# Shaping a minibinder against PurS

The target is phosphoribosylformylglycinamidine synthase subunit PurS, from Verrucomicrobiota.

Target sequence: MIRAKLLILPKTGVFDPQGETLRRALIQQGLVETQSVRVGKEIVIELQDADEERLKKKVEEVAKNFLANPVIEQYEIQWERKEQ

Starting binder sequence: NNGLGSVPINDGISVPYDSSLYDEFERKFLQVMILYVLVISEAVKEGNVAKTERHLNAAQDLYELHKGEFSPKFRKLLIKIFKLLEKELKKMQ

Folding the sequences together gives this model.
């Protein structure tokens, strides 16, 4: 089993409405020092074992061209190999 | 004037707006929506139905999450934009 963890966040400098709403909410809850909040998503892709080089190329392609919005988002991919 | 603009949807189709009608949160939200529309419009030009639908759904989900924070005027603007994009998606199918 091969796992790709795709972390998608708003690009630096792009307004994040969810982050702003949470910033205000955290201050209301007593965390008055809150300067900024960014809200993203993690997409976990479980893959059957196959050629790792091909899988990495394909997952990077779909992350860039389909899963993330390339104008407003950035992403990182972490690869894990799970035994069994 | 300074607040006047338009959101390009597709060839020859745009949605005019006057940003002076909106508060600061709404104006910032609109700028993010314009960037969503850019990616969606590019996917339409590519003929990529799945990519179009994914990013249109993401933009609509973001709208739904925050719509309670918007004035009726601003909701009307965004709904008009979404209806036009939905029309483009329907033409692709």
């Amino acid at each position: 089993m091969i796992r790709a963890k795709l972390l998608i966040l708003p690009k630096t400098g792009v307004f994040d409405p969810q982050g702003e709403t949470l910033r205000r909410a955290l201050i209301q809850q007593g965390l008055v020092e809150t300067q900024s909040v960014r809200v993203g998503k993690e997409i976990v892709i479980e893959l059957q074992d196959a050629d790792e080089e091909r899988l990495k190329k394909k997952v990077e392609e779909v992350a860039k061209n389909f899963l993330a919005n390339p104008v407003i988002e950035q992403y990182e991919i972490q690869w894990e190999r799970k035994e069994q | 004037n300074n607040g006047l603009g338009s959101v390009p949807i597709n060839d020859g189709i745009s949605v005019p707006y006057d940003s002076s009608l909106y508060d600061e949160f709404e104006r910032k939200f609109l700028q993010v929506m314009i960037l969503y529309v850019l990616v969606i419009s590019e996917a339409v030009k590519e003929g990529n139905v799945a990519k179009t639908e994914r990013h249109l759904n993401a933009a609509q989900d973001l709208y739904e999450l925050h719509k309670g924070e918007f004035s009726p005027k601003f909701r009307k603007l965004l709904i008009k934009i979404f209806k036009l994009l939905e029309k483009e998606l329907k033409k692709m199918q």

Every structure here is a computed model, and every binding outcome is a prediction rather than a measurement.

## The two helices opposite target F66 and F15

The first variant, V39L+A50M+R54I, is predicted to bind more weakly than the starting design, which remains the current lead. Originally, V39 on binder helix 1 rests against target N69, P70 and V71. On helix 2, A50 touches target F66, and R54 hydrogen-bonds to the backbone of target F66 and L67. Isoleucine's side chain cannot make those bonds, and the other mutations add bulk, but the variant cannot be placed reliably on the target, so the cause is uncertain.

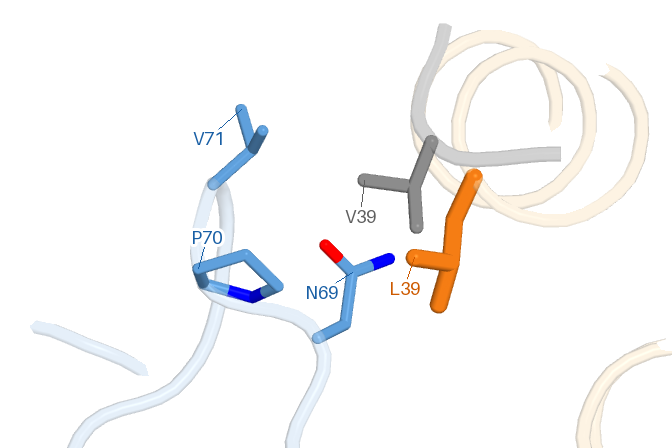
V39L beside target N69, P70 and V71, with the old side chain gray, the new one orange and target residues blue. Each close-up shows one of several predicted models, with close polar atoms joined by dashes; the text goes by what most predictions agree on, which may be fewer bonds.

V32N, on helix 1, leaves predicted binding about the same and is not kept. Valine's nonpolar contact with target F15 gives way to a hydrogen bond from asparagine to that residue's backbone. Elsewhere, binder L62 reaches target P17 and binder H66 bonds to target T21, while R54 loses its bond to the target F66 backbone. These gains and losses may cancel.

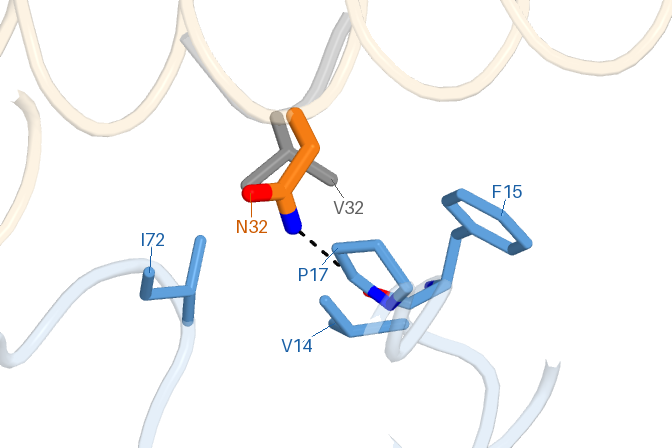
V32N with target V14, F15, P17 and I72.

With K28R+L65I, predicted binding is essentially unchanged, and the current lead stays. Arginine at binder position 28 lies against target F15 as lysine did, and isoleucine at position 65, on helix 2, keeps leucine's contact with target Q18. Both swaps preserve the chemistry and the partner.

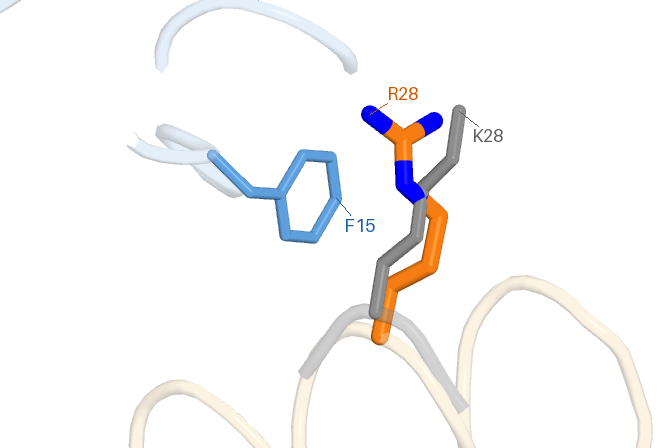
K28R next to target F15.

F29Q+L35K is predicted to bind far worse and is dropped. In the current lead, these helix 1 residues cover nonpolar surface: F29 meets target P17, and L35 meets target V71 and I72. The variant yields no dependable bound structure. Losing an aromatic ring against proline or placing a charge beside hydrophobic residues could each be costly.

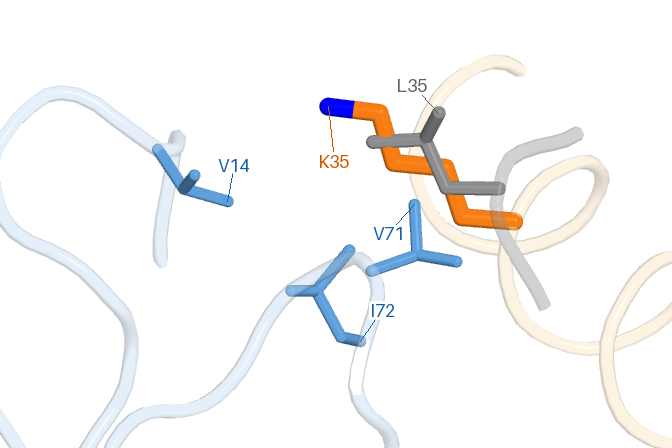
L35K with target V14, V71 and I72.

## Beside target K41 and P17

R54Y+H66L, both on helix 2, is predicted to boost binding and becomes the current lead. Binder R54 held a positive charge close to target K41, which is also positive. Tyrosine instead hydrogen-bonds to that lysine, while still touching target F66 and L67 and bonding to the L67 backbone. Binder L66 keeps histidine's contacts with target P17 and Q18 and adds T21, although binder V39 loses touch with target P70. Relief of charge repulsion is a plausible explanation, but neither mutation is tested alone.

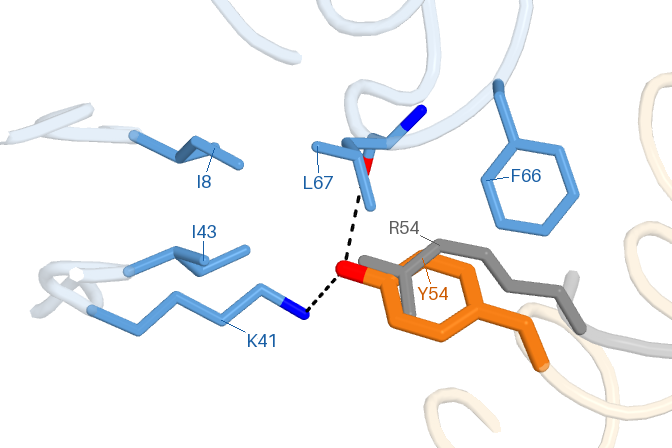
R54Y among target I8, K41, I43, F66 and L67.

F25Y+L62M is predicted to diminish binding and is set aside. F25, on helix 1, contacts target F15, P17 and E20 in the current lead. Tyrosine retains only F15 of these and gains a hydrogen bond to target T21. On helix 2, methionine settles against target P17, which L62 only grazed. The new contacts may not repay what the phenylalanine ring provided.

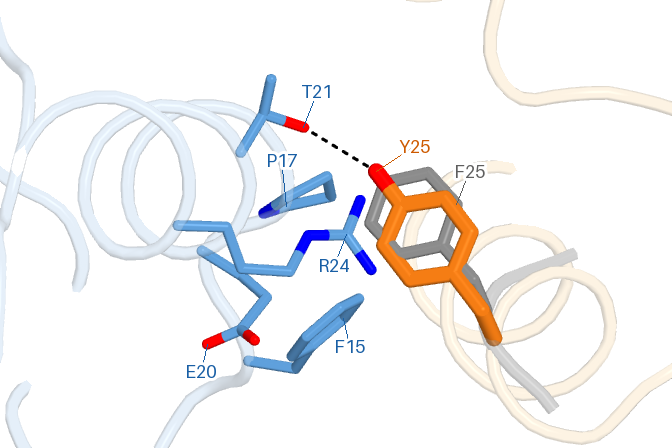
F25Y with target F15, P17, E20, T21 and R24.

## The patch around target N65 and F66

K28W+A50Y+K51L is predicted to bind much more weakly, so the current lead stands. Before the change, binder K28 touches target F15, binder A50 and K51 both touch target F66, and K51 hydrogen-bonds to the target N65 backbone. Leucine cannot supply that bond, and two large rings may crowd the interface. With no trustworthy model of the complex, both ideas remain guesses.

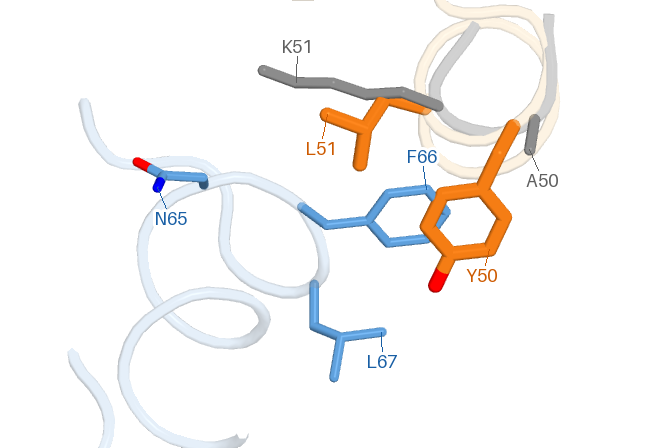
K51L and A50Y laid onto the earlier design's pose, beside target N65, F66 and L67.

A50L+H55R makes little difference to predicted binding and is not carried forward. Leucine touches target F66 as alanine did. Binder H55 bonded to the target F66 backbone and rested against target N69, whereas arginine merely brushes target N65 and P70. The contacts do not explain why that loss is tolerated.

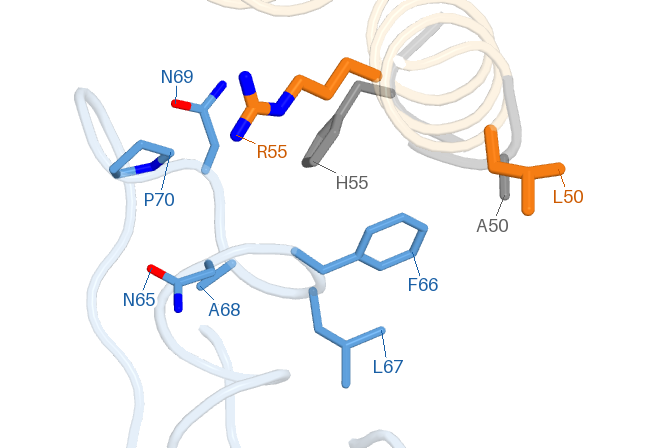
H55R and A50L along target residues N65 to P70.

V32S+N48D+A50R is predicted to bind worse and is discarded. Serine trades valine's contacts with target F15 and P17 for a hydrogen bond to the F15 backbone. Binder N48, in a loop, had a faint contact with target F66, and aspartate finds no consistent partner. R50 still reaches target F66. The lost packing or either new charge might be responsible.

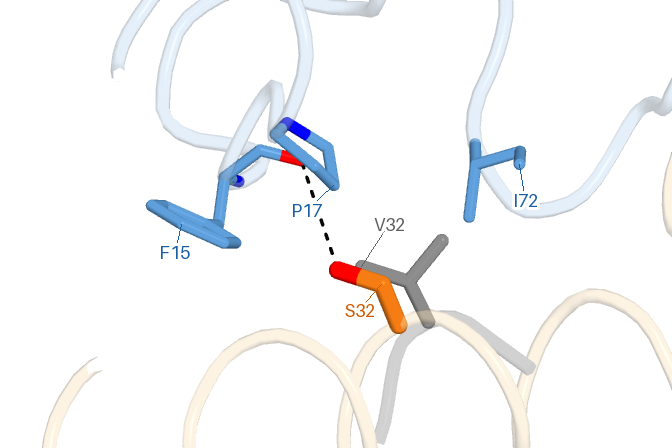
V32S near target F15, P17 and I72.

## Helix 1 and the target loop from N69 to I72

V32N+L35N+K51R is predicted to bind more tightly, and all three mutations enter the current lead. Binder N32 hydrogen-bonds to the target F15 backbone and, unlike serine, also holds on to target P17. N35 keeps leucine's contacts with target V71 and I72, while R51 preserves lysine's bond to the target N65 backbone and its contact with target F66. V32N alone was neutral in the starting design, so the gain may depend on its companions or on the earlier helix 2 changes.

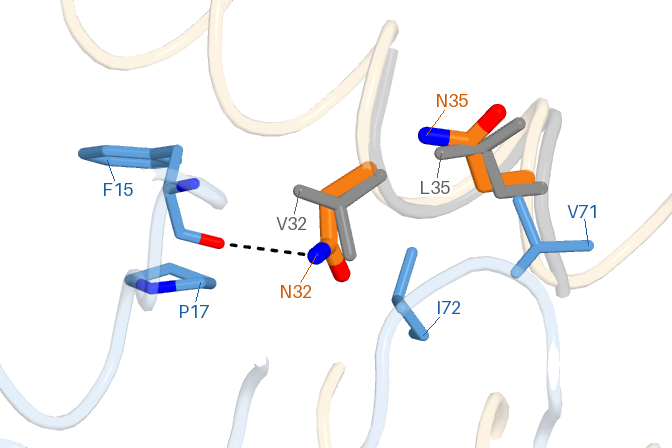
L35N and V32N with target F15, P17, V71 and I72.

Y36T is predicted to bind about as well as the current lead, which keeps its tyrosine. That ring lies against target I72, while the smaller threonine hydrogen-bonds to target N69. The position appears able to engage this loop in either way.

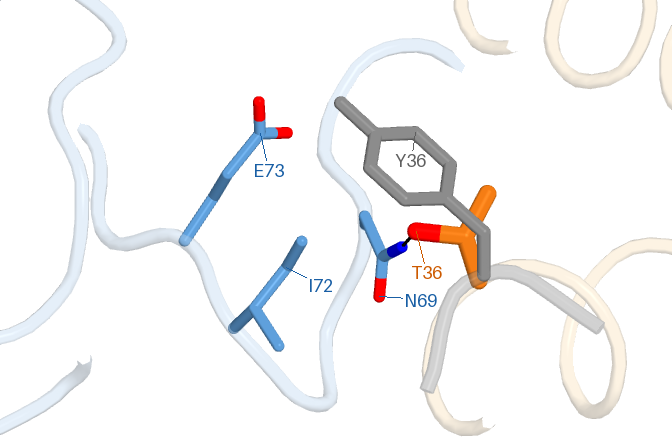
Y36T beside target N69, I72 and E73.

F29I+N35M+E69D is predicted to diminish binding sharply and is rejected. Binder I29 touches target F15 as well as P17, and M35 still meets target V71 and I72. On helix 2, however, binder E69 formed a salt bridge with target R24, and aspartate, one carbon shorter, makes no lasting contact. Binder F25 also loses target P17 and E20. Both losses could matter, and the three mutations' effects cannot be separated.

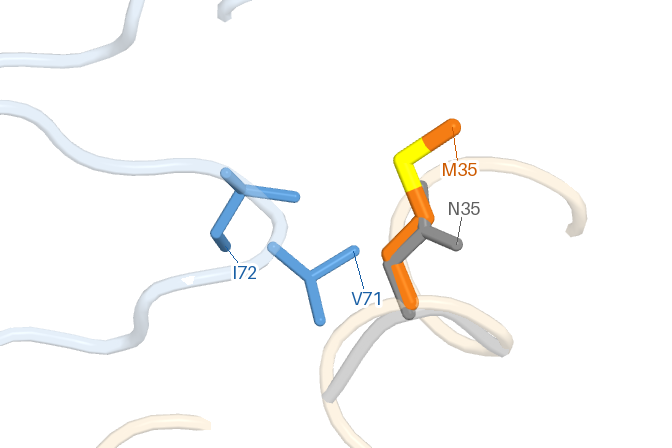
N35M facing target V71 and I72.

## The target stretch from F15 to R24

F25L+K28N is predicted to bind far worse, leaving the current lead in place. Both new helix 1 residues still touch target F15, but leucine misses target P17 and E20. As with F25Y, reduced coverage accompanies weaker predicted binding, suggesting that phenylalanine fits this surface particularly well. Shortening binder K28 may contribute too.

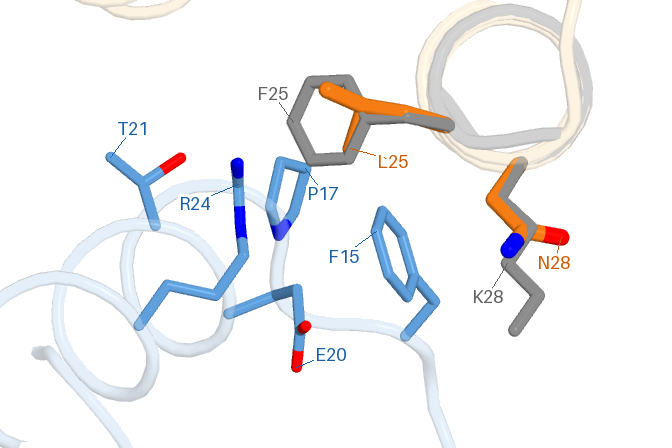
F25L and K28N with target F15, P17, E20, T21 and R24.

On its own, L62F is predicted to bind much more weakly and is not adopted. This helix 2 leucine only skims target P17 and Q18, and phenylalanine skims Q18 alone. Farther away, binder V39 loses target V71. Such modest changes do not account for so large an effect, though the rigid ring may disturb how the binder's helices sit together.

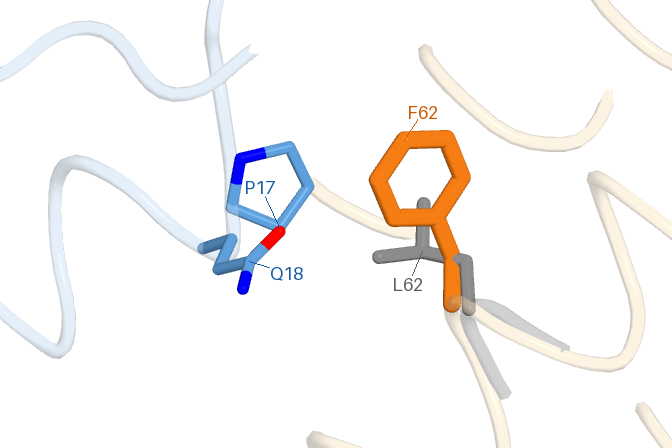
L62F near target P17 and Q18.

E69I is predicted to diminish binding, so glutamate stays. The salt bridge from binder E69 to target R24 disappears, and isoleucine offers just a glancing contact with target T21. Together with the variant containing E69D, this suggests that the position needs both a negative charge and enough length to reach the arginine.

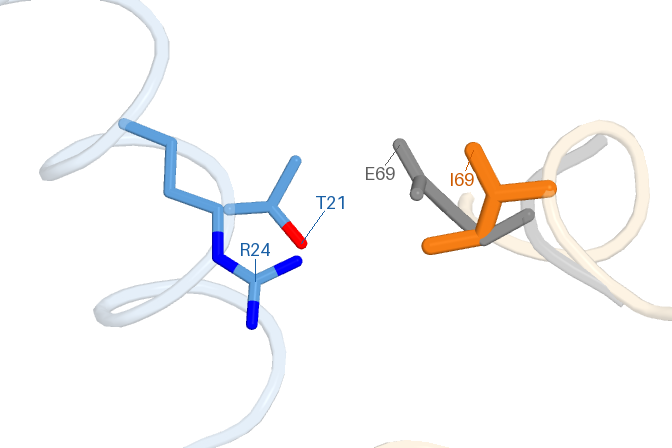
E69I with target T21 and R24.

## Helix 1 opposite target V71 and I72

N35G is predicted to bind better and becomes the current lead. Asparagine's contacts with target V71 and I72 vanish, and the binder's own backbone now hydrogen-bonds to target N69. Binder L38 takes over from V39 against target V71, and R51 adds packing with target N65. Glycine usually destabilizes a helix, but here removing the side chain may let helix 1 settle closer to the target loop.

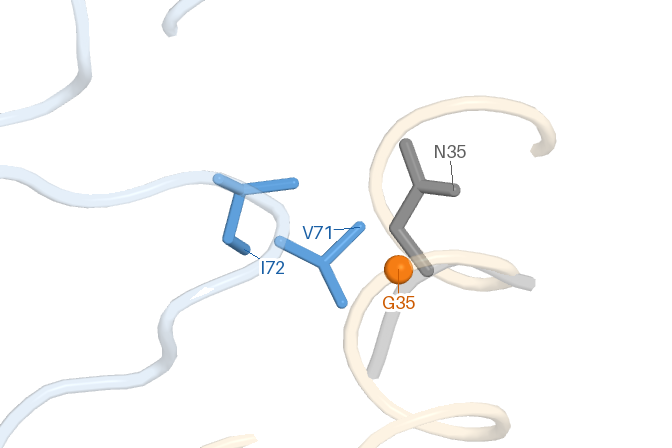
N35G beside target V71 and I72.

## The whole interface

The best design overall carries V32N+L35G+K51R+R54Y+H66L. It is predicted to bind far more tightly than the starting design, and its interface is modelled with confidence.

Final binder sequence: NNGLGSVPINDGISVPYDSSLYDEFERKFLQNMIGYVLVISEAVKEGNVARTEYHLNAAQDLYELLKGEFSPKFRKLLIKIFKLLEKELKKMQ

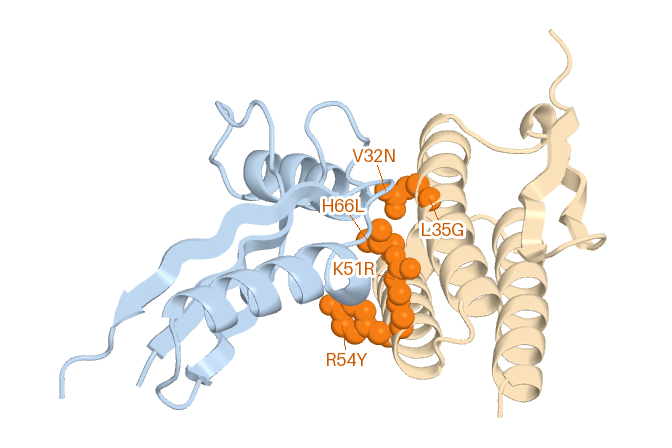
The final complex, with the target pale blue, the binder pale orange and side chains that differ from the start as orange spheres.

Along the target's F15 to R24 stretch, the predictions favor nonpolar coverage with well-placed polar partners. That means phenylalanine at binder positions 25 and 29 and leucine at 66 around target P17, with lysine or arginine at 28 against target F15. Asparagine at binder 32 can bond to the F15 backbone, and glutamate at binder 69 reaches target R24.

Along the target's N65 to I72 stretch, they favor hydrogen bonds to the backbone, supplied by binder R51, Y54 and H55, with the uncharged tyrosine also pairing with target K41. Binder position 35 does best with glycine, while position 36 accepts tyrosine or threonine.

The predictions argue most directly against phenylalanine at binder position 62 and against giving up the salt bridge from binder E69. More tentatively, because these mutations came in groups, they disfavor replacing F25 or F29, putting lysine or methionine at 35, and using purely aliphatic side chains at 51 or 54.